The target is the DUF3168 domain-containing protein from Tetragenococcus halophilus.

Target sequence: MDFINAALPLVKFYNDTLDLFESVRANKLDSGAPLPALMVKQVDRTTIQLLVRADDDIEAMNLCEFIGNDIKRNFDRVKGINIFDIDFQTTPTPDLDEETDKPECWCYLDIKYFEN

Starting nanobody, numbered sequentially along the chain: QVQLVESGGGLAKPGGSLRLSCVATGTVFGLGTLGWYRQAPGKDRELVAEITSDGSTNYADSVKGRFTISRDDAKNAVYLQMSDLKSEDTAVYYCNINVKIPGSDRTVELNYWGQGTRVTVSS

The predicted pose of the binder on its target:
Amino acid sequence: MDFINAALPLVKFYNDTLDLFESVRANKLDSGAPLPALMVKQVDRTTIQLLVRADDDIEAMNLCEFIGNDIKRNFDRVKGINIFDIDFQTTPTPDLDEETDKPECWCYLDIKYFEN
Amino acid sequence: QVQLVESGGGLAKPGGSLRLSCVATGTVFGLGTLGWYRQAPGKDRELVAEITSDGSTNYADSVKGRFTISRDDAKNAVYLQMSDLKSEDTAVYYCNINVKIPGSDRTVELNYWGQGTRVTVSS
Repeated sequence: MDFINAALPLVKFYNDTLDLFESVRANKLDSGAPLPALMVKQVDRTTIQLLVRADDDIEAMNLCEFIGNDIKRNFDRVKGINIFDIDFQTTPTPDLDEETDKPECWCYLDIKYFEN
Repeated sequence: QVQLVESGGGLAKPGGSLRLSCVATGTVFGLGTLGWYRQAPGKDRELVAEITSDGSTNYADSVKGRFTISRDDAKNAVYLQMSDLKSEDTAVYYCNINVKIPGSDRTVELNYWGQGTRVTVSS
């Protein structure tokens, strides 16, 4: 099945290919998720949120930057990803998960689709 | 999964040349340090050459001036041009990708190896 949703192929790809995160999930991270963890959420048709939660704020920031750059560079290698281009909308932004008090870092990526 | 496949090994005479190639699948290639290592029988694996993502190179003293490492990020490939081969260069040569992502207390490290390609230099 050809997918128009970019987040689900990315979640599958990073679960299957890199030992960088203890968990990779779509849409949300459970409070008990093994860390470091990656969340990929398609927030609207052209925007994806990446969020990394880790035990360490420097780790969260550097992992978020790394994964965003990896996606930008390599999205065309992701099976089932049907997009023309993807790039940073925002830079990685440090944050704190209120429920777990764990450091987080997030960014938004812009998607361009092929035209019909 | 990141997979590395080496090729280009074989038999050479002293003074000869070989070009090793390593092609990677997966996502980390352009963001990692790429390297060639070798292991002769009964010896530890040793660094031969490495090239960082920004293009900086480092060579073992024993190969400086004879070997050249290069990368082609568009093809997900790293190469080792070996010239003026010597019997001491006989070994299994391994391709490597290393990615280090520092944190405050630890560094997250990814380290991937190929299966190796044999180089034999004999008269």

All structures and binding outcomes described here were predicted by computation, and none was measured in an experiment.

The first mutant, G103R+D105E, altered CDR3 of the starting nanobody, which served as the initial template (the best design so far). G103 had grazed the target's D56, I58 and E59, while D105 made a backbone hydrogen bond to D56. The mutant was predicted to bind far more weakly and could not be placed reliably. The loop may have needed glycine's flexibility, though either substitution could have been responsible.

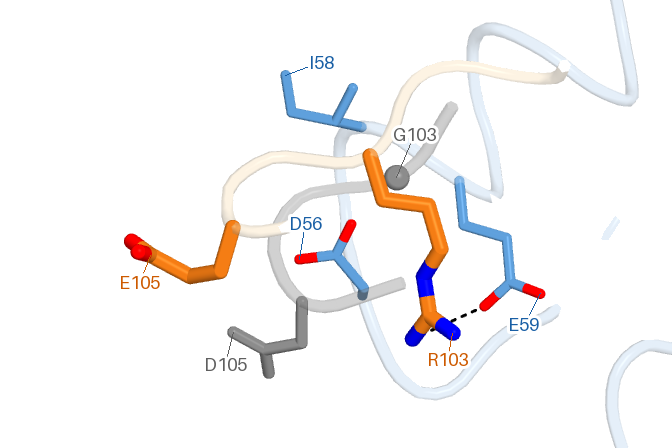
G103R+D105E beside target D56, I58 and E59, with old side chains in gray, new ones in orange and target residues in blue. Throughout, dashed lines are the polar contacts of just the one model drawn; the text follows the consensus of the predictions, so the two can differ.

G30F+L31M+L110V involved both CDR1 and CDR3. G30 had only brushed target R73, L31 lay against F66, N69, D70 and R73, and L110 against L20. The modelled interface improved, and this became the template. F30 rested on target R73 and N74, M31 kept only F66, and V110 touched D19 as well as L20. A ring covering surface that glycine had left bare was a plausible source of the gain.

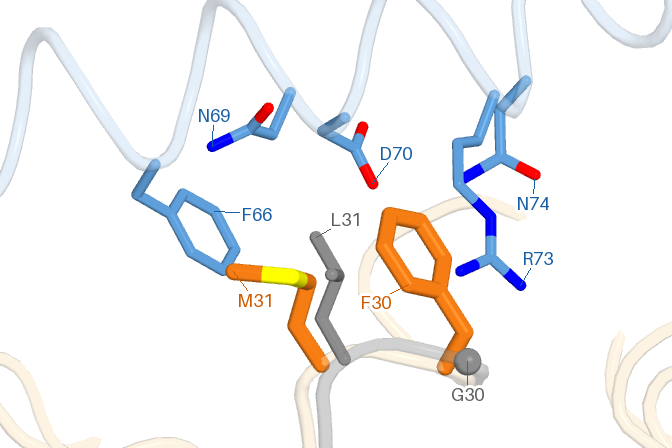
L31M and G30F with target F66, N69, D70, R73 and N74.

In I101V+G103E+S104N, the outgoing isoleucine had nestled among target L20, N62, L63 and F66, the glycine had skimmed D56, I58 and E59, and the serine had hydrogen-bonded to D56. This mutant was expected to be a much weaker binder, and no dependable pose emerged. Valine may have underfilled the hydrophobic site, and glutamate would have brought negative charge near two target carboxylates.

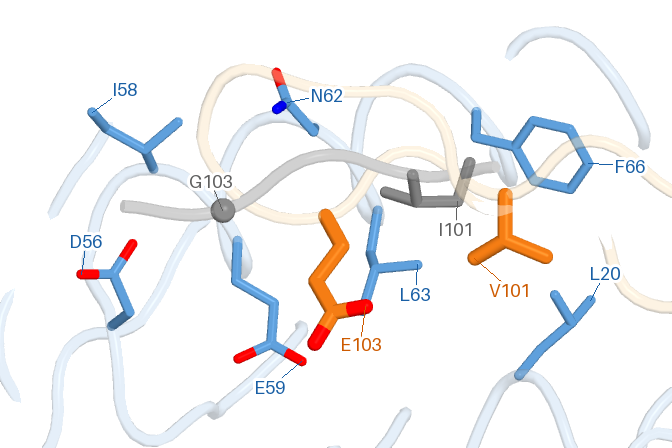
I101V and G103E with target L20, D56, I58, E59, N62, L63 and F66.

D105G+R106G+Y112H replaced three polar CDR3 residues. D105 had bonded to target D56 through the backbone despite their like charges, R106 formed a salt bridge with E59, and Y112 hydrogen-bonded to the backbone of D19. The modelled interaction got far weaker, leaving the pose uncertain. Two more glycines probably loosened the loop, besides removing the salt bridge.

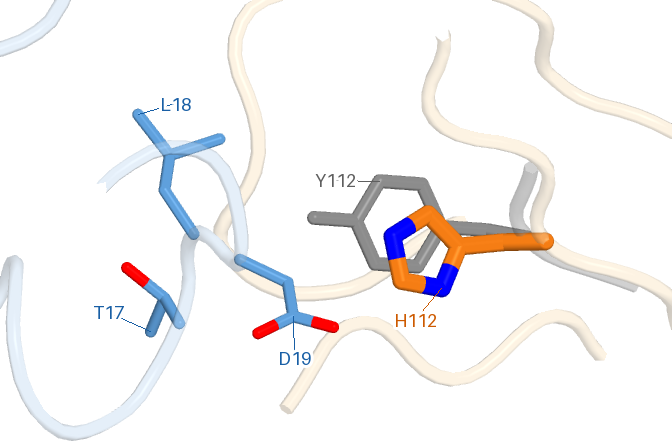
Y112H near target T17, L18 and D19.

F29Y+G32A+S104A changed two CDR1 residues with no stable target contact, along with the serine bonded to target D56. The combination was predicted to boost binding greatly and was carried forward. Y29 settled against target Y14, T17, L18, L20, F66 and D70 and hydrogen-bonded to the backbone of L18. The binder's T27 gained contacts with target D16 and T17, and its V2 reached L18. A104 leaned on D56 and kept the backbone bond, while A32 made no lasting contact. Tyrosine seemed the likeliest contributor, its hydroxyl perhaps fixing the ring in a largely hydrophobic site, although it was not tested alone.

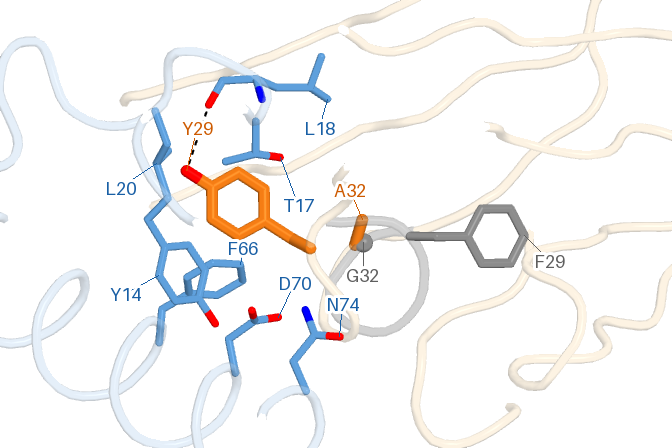
F29Y+G32A, with the old binder laid onto the new pose, and target Y14, T17, L18, L20, F66, D70 and N74.

Next came S53L+I97V+V108A. S53 in CDR2 had scarcely reached target R73, while I97 and V108 in CDR3 lay on L18 and E59, respectively. The modelled interface deteriorated sharply. L53 did pack against R73, but V97 lost its contact and A108 only grazed E59. Shortening two CDR3 side chains apparently cost more than the leucine could return.

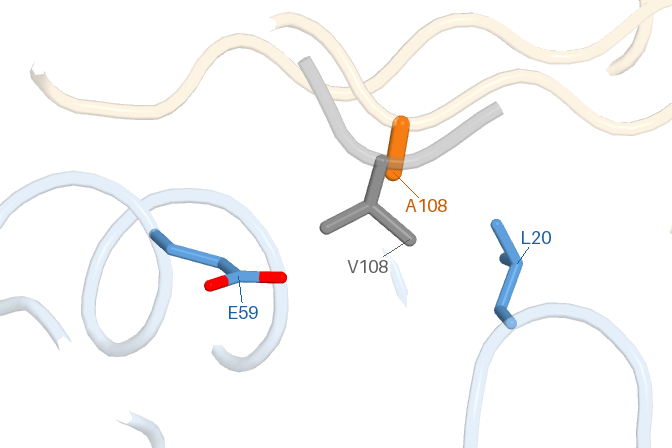
V108A beside target L20 and E59.

T27I+Y29L+I97M substituted the threonine lying on target F13, D16 and T17, the tyrosine bonded to L18, and the isoleucine touching that same leucine. Predicted binding was far weaker. I27 retained F13 and T17 but lost the backbone bond to T17, L29 merely brushed D70 and N74, and M97 found no stable partner. The emptied tyrosine site suggested that hydrophobicity alone was insufficient there.

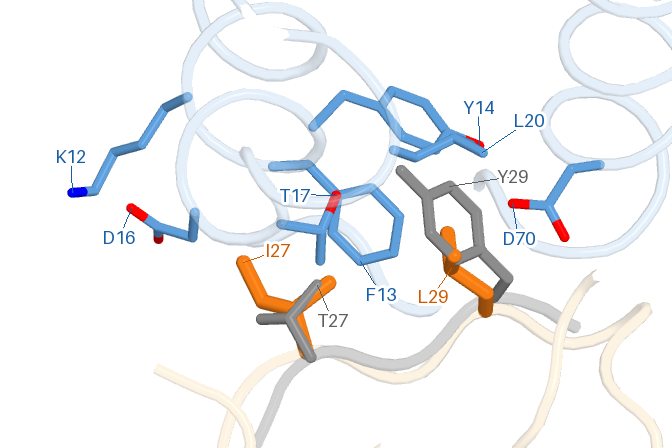
Y29L and T27I with target K12, F13, Y14, D16, T17, L20 and D70.

T27S+I101F+G103P changed that threonine again, together with the isoleucine among target L20, N62, L63 and F66 and the glycine near D56. The mutant was expected to be a far weaker binder and yielded no trustworthy pose. Phenylalanine may have crowded the isoleucine's site, or proline may have forced an unsuitable turn.

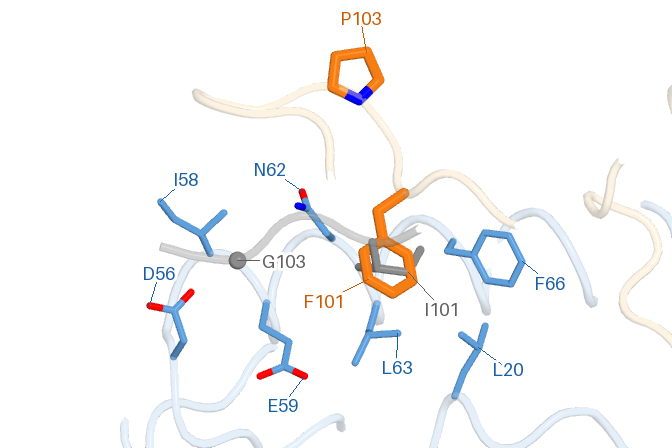
I101F and G103P with target L20, D56, I58, E59, N62, L63 and F66.

T27S+V108R paired the same serine substitution, beside target F13, D16 and T17, with replacement of the valine resting on E59. It was predicted to bind more tightly and became the template. S27 preserved the threonine's contacts and added a hydrogen bond to the backbone of F13. R108 stretched across target L20 and P36 and formed a salt bridge with E59, while the binder's R106 lost its bridges to D55 and E59. Arginine probably suited this spot by offering both a long aliphatic stem and a positive tip.

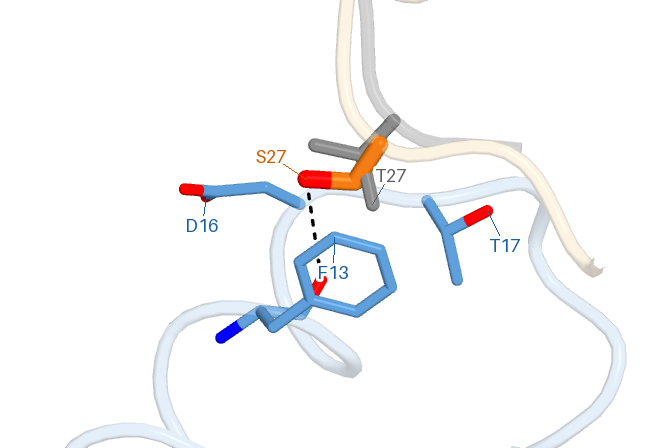
T27S against target F13, D16 and T17.

S27T+N98H+R108V reverted the serine bonded to target F13 and the arginine spanning L20, P36 and E59, and also changed N98, which had no stable contact. The modelled interaction got weaker. The F13 bond and the packing on L20 and P36 disappeared, and H98 made no lasting contact. The binder's R106 recovered its bridge to E59, hinting that the previous gain involved more than charge pairing.

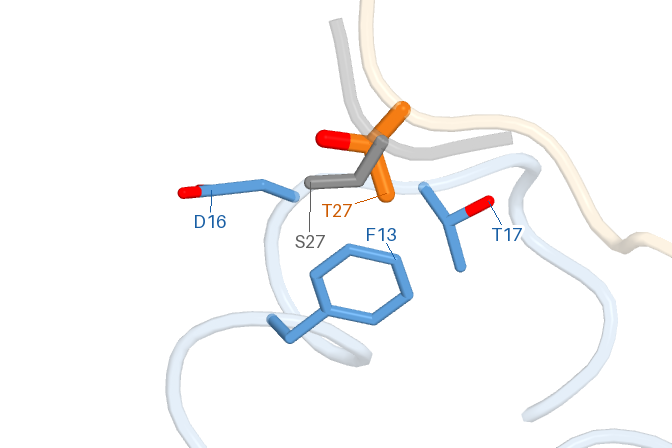
S27T against target F13, D16 and T17.

In Y29N+A104P+V110T, the original residues were the tyrosine lodged between target Y14, L18, L20 and F66, the alanine on D56 and I58, and the valine on L18 and L20. These substitutions were predicted to diminish binding severely, and the complex could not be modelled with confidence. Polar replacements probably suited the two hydrophobic sites poorly, and proline lacks the amide hydrogen that may have bonded to D56.

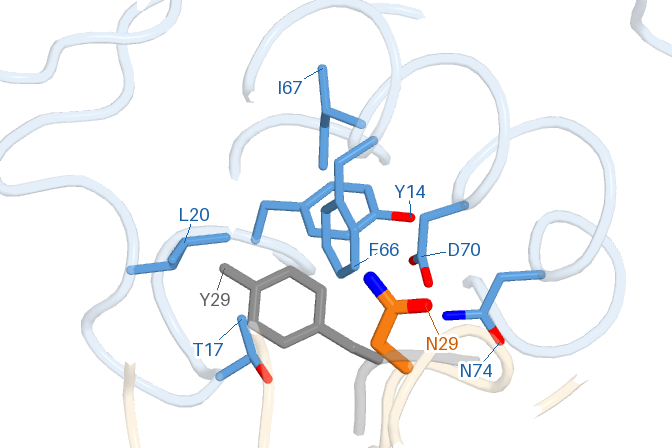
Y29N, with the mutant laid onto the template's pose, and target Y14, T17, L20, F66, I67, D70 and N74.

G103H+A104W put rings at the tip of CDR3, where glycine had skimmed target D56, I58 and E59 and alanine had touched I58 and bonded to D56. The modelled interface deteriorated markedly. H103 hydrogen-bonded to D56 and packed on it and I58, whereas W104 touched only I58, losing the backbone bond. The contacts did not explain so large a drop, but strain in the turn might have.

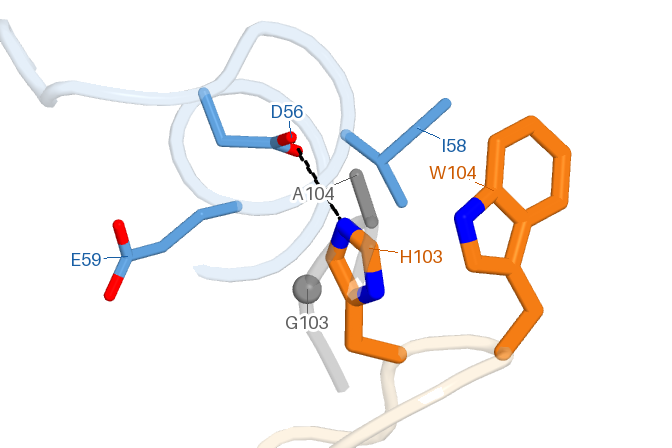
G103H+A104W beside target D56, I58 and E59.

V28L+F30K+R108Y replaced a valine whose backbone bonded to target N74, the phenylalanine on R73 and N74, and the arginine paired with E59. A much weaker binder was expected, with no reliable pose. Lysine would have set a positive charge beside target R73, and tyrosine could not have maintained the salt bridge.

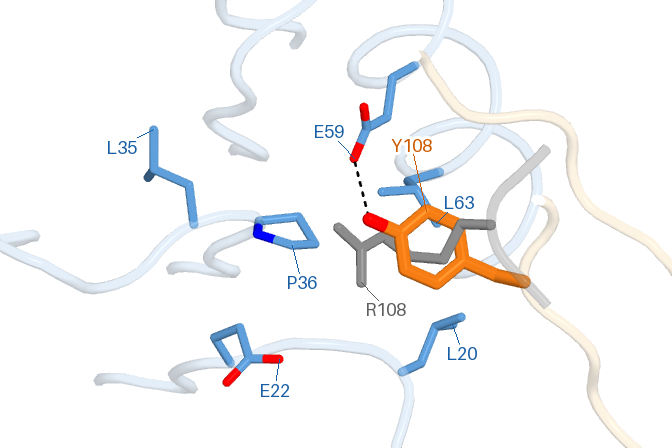
R108Y with target L20, E22, L35, P36, E59 and L63.

V110I+Y112L concerned two CDR3 residues lying on target L18, with V110 also touching L20. Predicted binding was essentially unchanged, and the template stayed. Both replacements kept those contacts, and I110 added target D19. This patch seemed to accept more than one hydrophobic shape.

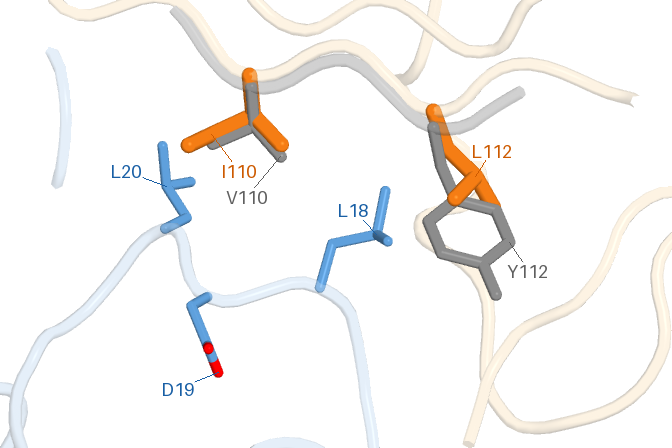
V110I+Y112L over target L18, D19 and L20.

V28E+Y112I changed the valine bonded through its backbone to target N74 and the tyrosine on L18. The mutant was predicted to bind more weakly. E28 kept the backbone bond, but I112, unlike the earlier leucine, lost L18. The binder's V2 also left L18, S27 lost its backbone bond to T17, and Y29 bonded to T17 instead of L18. The cost probably lay in this disturbance around the target's loop.

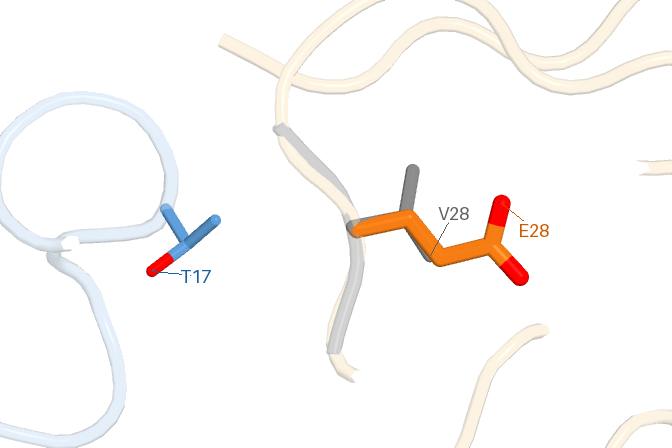
V28E near target T17.

For M31A+V99T, the starting points were a methionine now packed on target F66, N69 and D70 and a valine on L20 and F66. The modelled interaction became far weaker. A31 kept F66 and a backbone bond to D70 but lost the other packing, T99 retained both of valine's partners, and the binder's I97 slipped off target L18. Thinner coverage of the helix and a hydroxyl against hydrophobic residues were both plausible penalties.

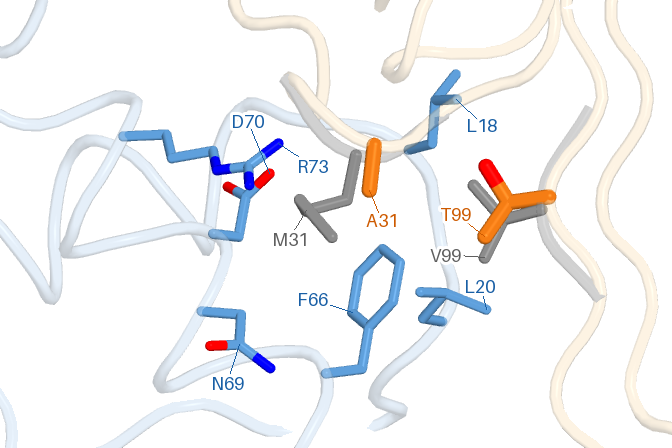
M31A+V99T with target L18, L20, F66, N69, D70 and R73.

S27T+F30G+M31I reworked CDR1, where S27 had bonded to target F13 and T17, F30 lay on R73 and N74, and M31 on F66, N69 and D70. It was predicted to diminish binding greatly. The pose shifted, with G30 and I31 out of steady contact, T27 bonding to target N74, and Y29 leaving Y14 and meeting E65 and N69. Residues 30 and 31, whose backbones had both bonded to target D70, had probably held the loop in register.

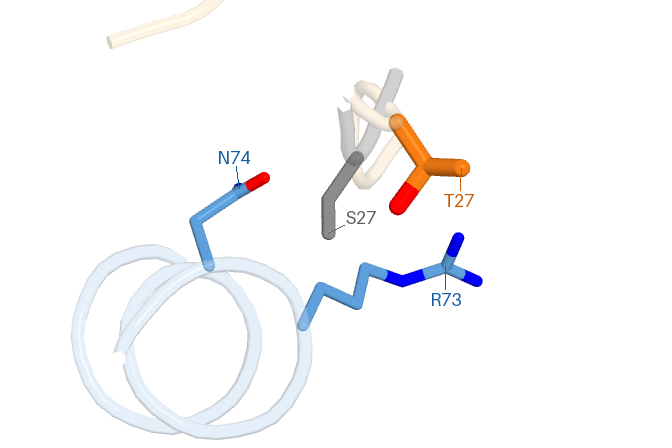
S27T, with the old binder laid onto the new pose, near target R73 and N74.

F30L+S53G exchanged the phenylalanine on target R73 and N74 and the serine that grazed R73. The modelled interface was about as good as before, so the template was retained. L30 kept the phenylalanine's contacts and reached target R77, and both new residues made backbone bonds to R73. The added contacts brought no clear gain, but an aromatic ring appeared dispensable at position 30.

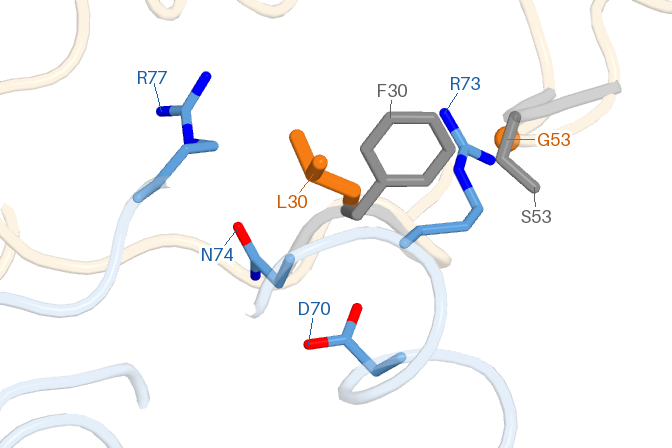
F30L+S53G with target D70, R73, N74 and R77.

The best design overall carried T27S+F29Y+G30F+L31M+G32A+S104A+V108R+L110V. It had a confidently modelled interface and was predicted to bind far more tightly than the starting nanobody.

Final sequence: QVQLVESGGGLAKPGGSLRLSCVATGSVYFMATLGWYRQAPGKDRELVAEITSDGSTNYADSVKGRFTISRDDAKNAVYLQMSDLKSEDTAVYYCNINVKIPGADRTREVNYWGQGTRVTVSS

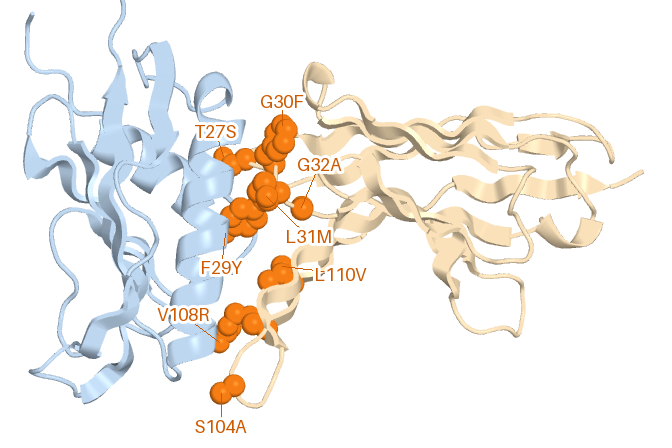
The final complex, with the target in pale blue, the binder in pale orange and side chains differing from the start as orange spheres.

Since substitutions always came in groups, individual preferences remained inferences. The predictions favored a binder that covered the target's hydrophobic L18, L20 and F66 and made polar contacts around them. In CDR1, that meant tyrosine at 29 to pack and hydrogen-bond, serine at 27 beside target F13 and T17, phenylalanine or leucine at 30 over R73 and N74, and methionine at 31 on F66. In CDR3, they favored hydrophobic residues at 97, 99, 101, 110 and 112, a small glycine-alanine tip at 103 and 104 by target D56, and arginine at 108 to cross L20 and pair with E59. They disfavored mutants that removed the tyrosine at 29, put bulk or proline in the tip, resized I101, or introduced small or polar side chains at the hydrophobic contacts.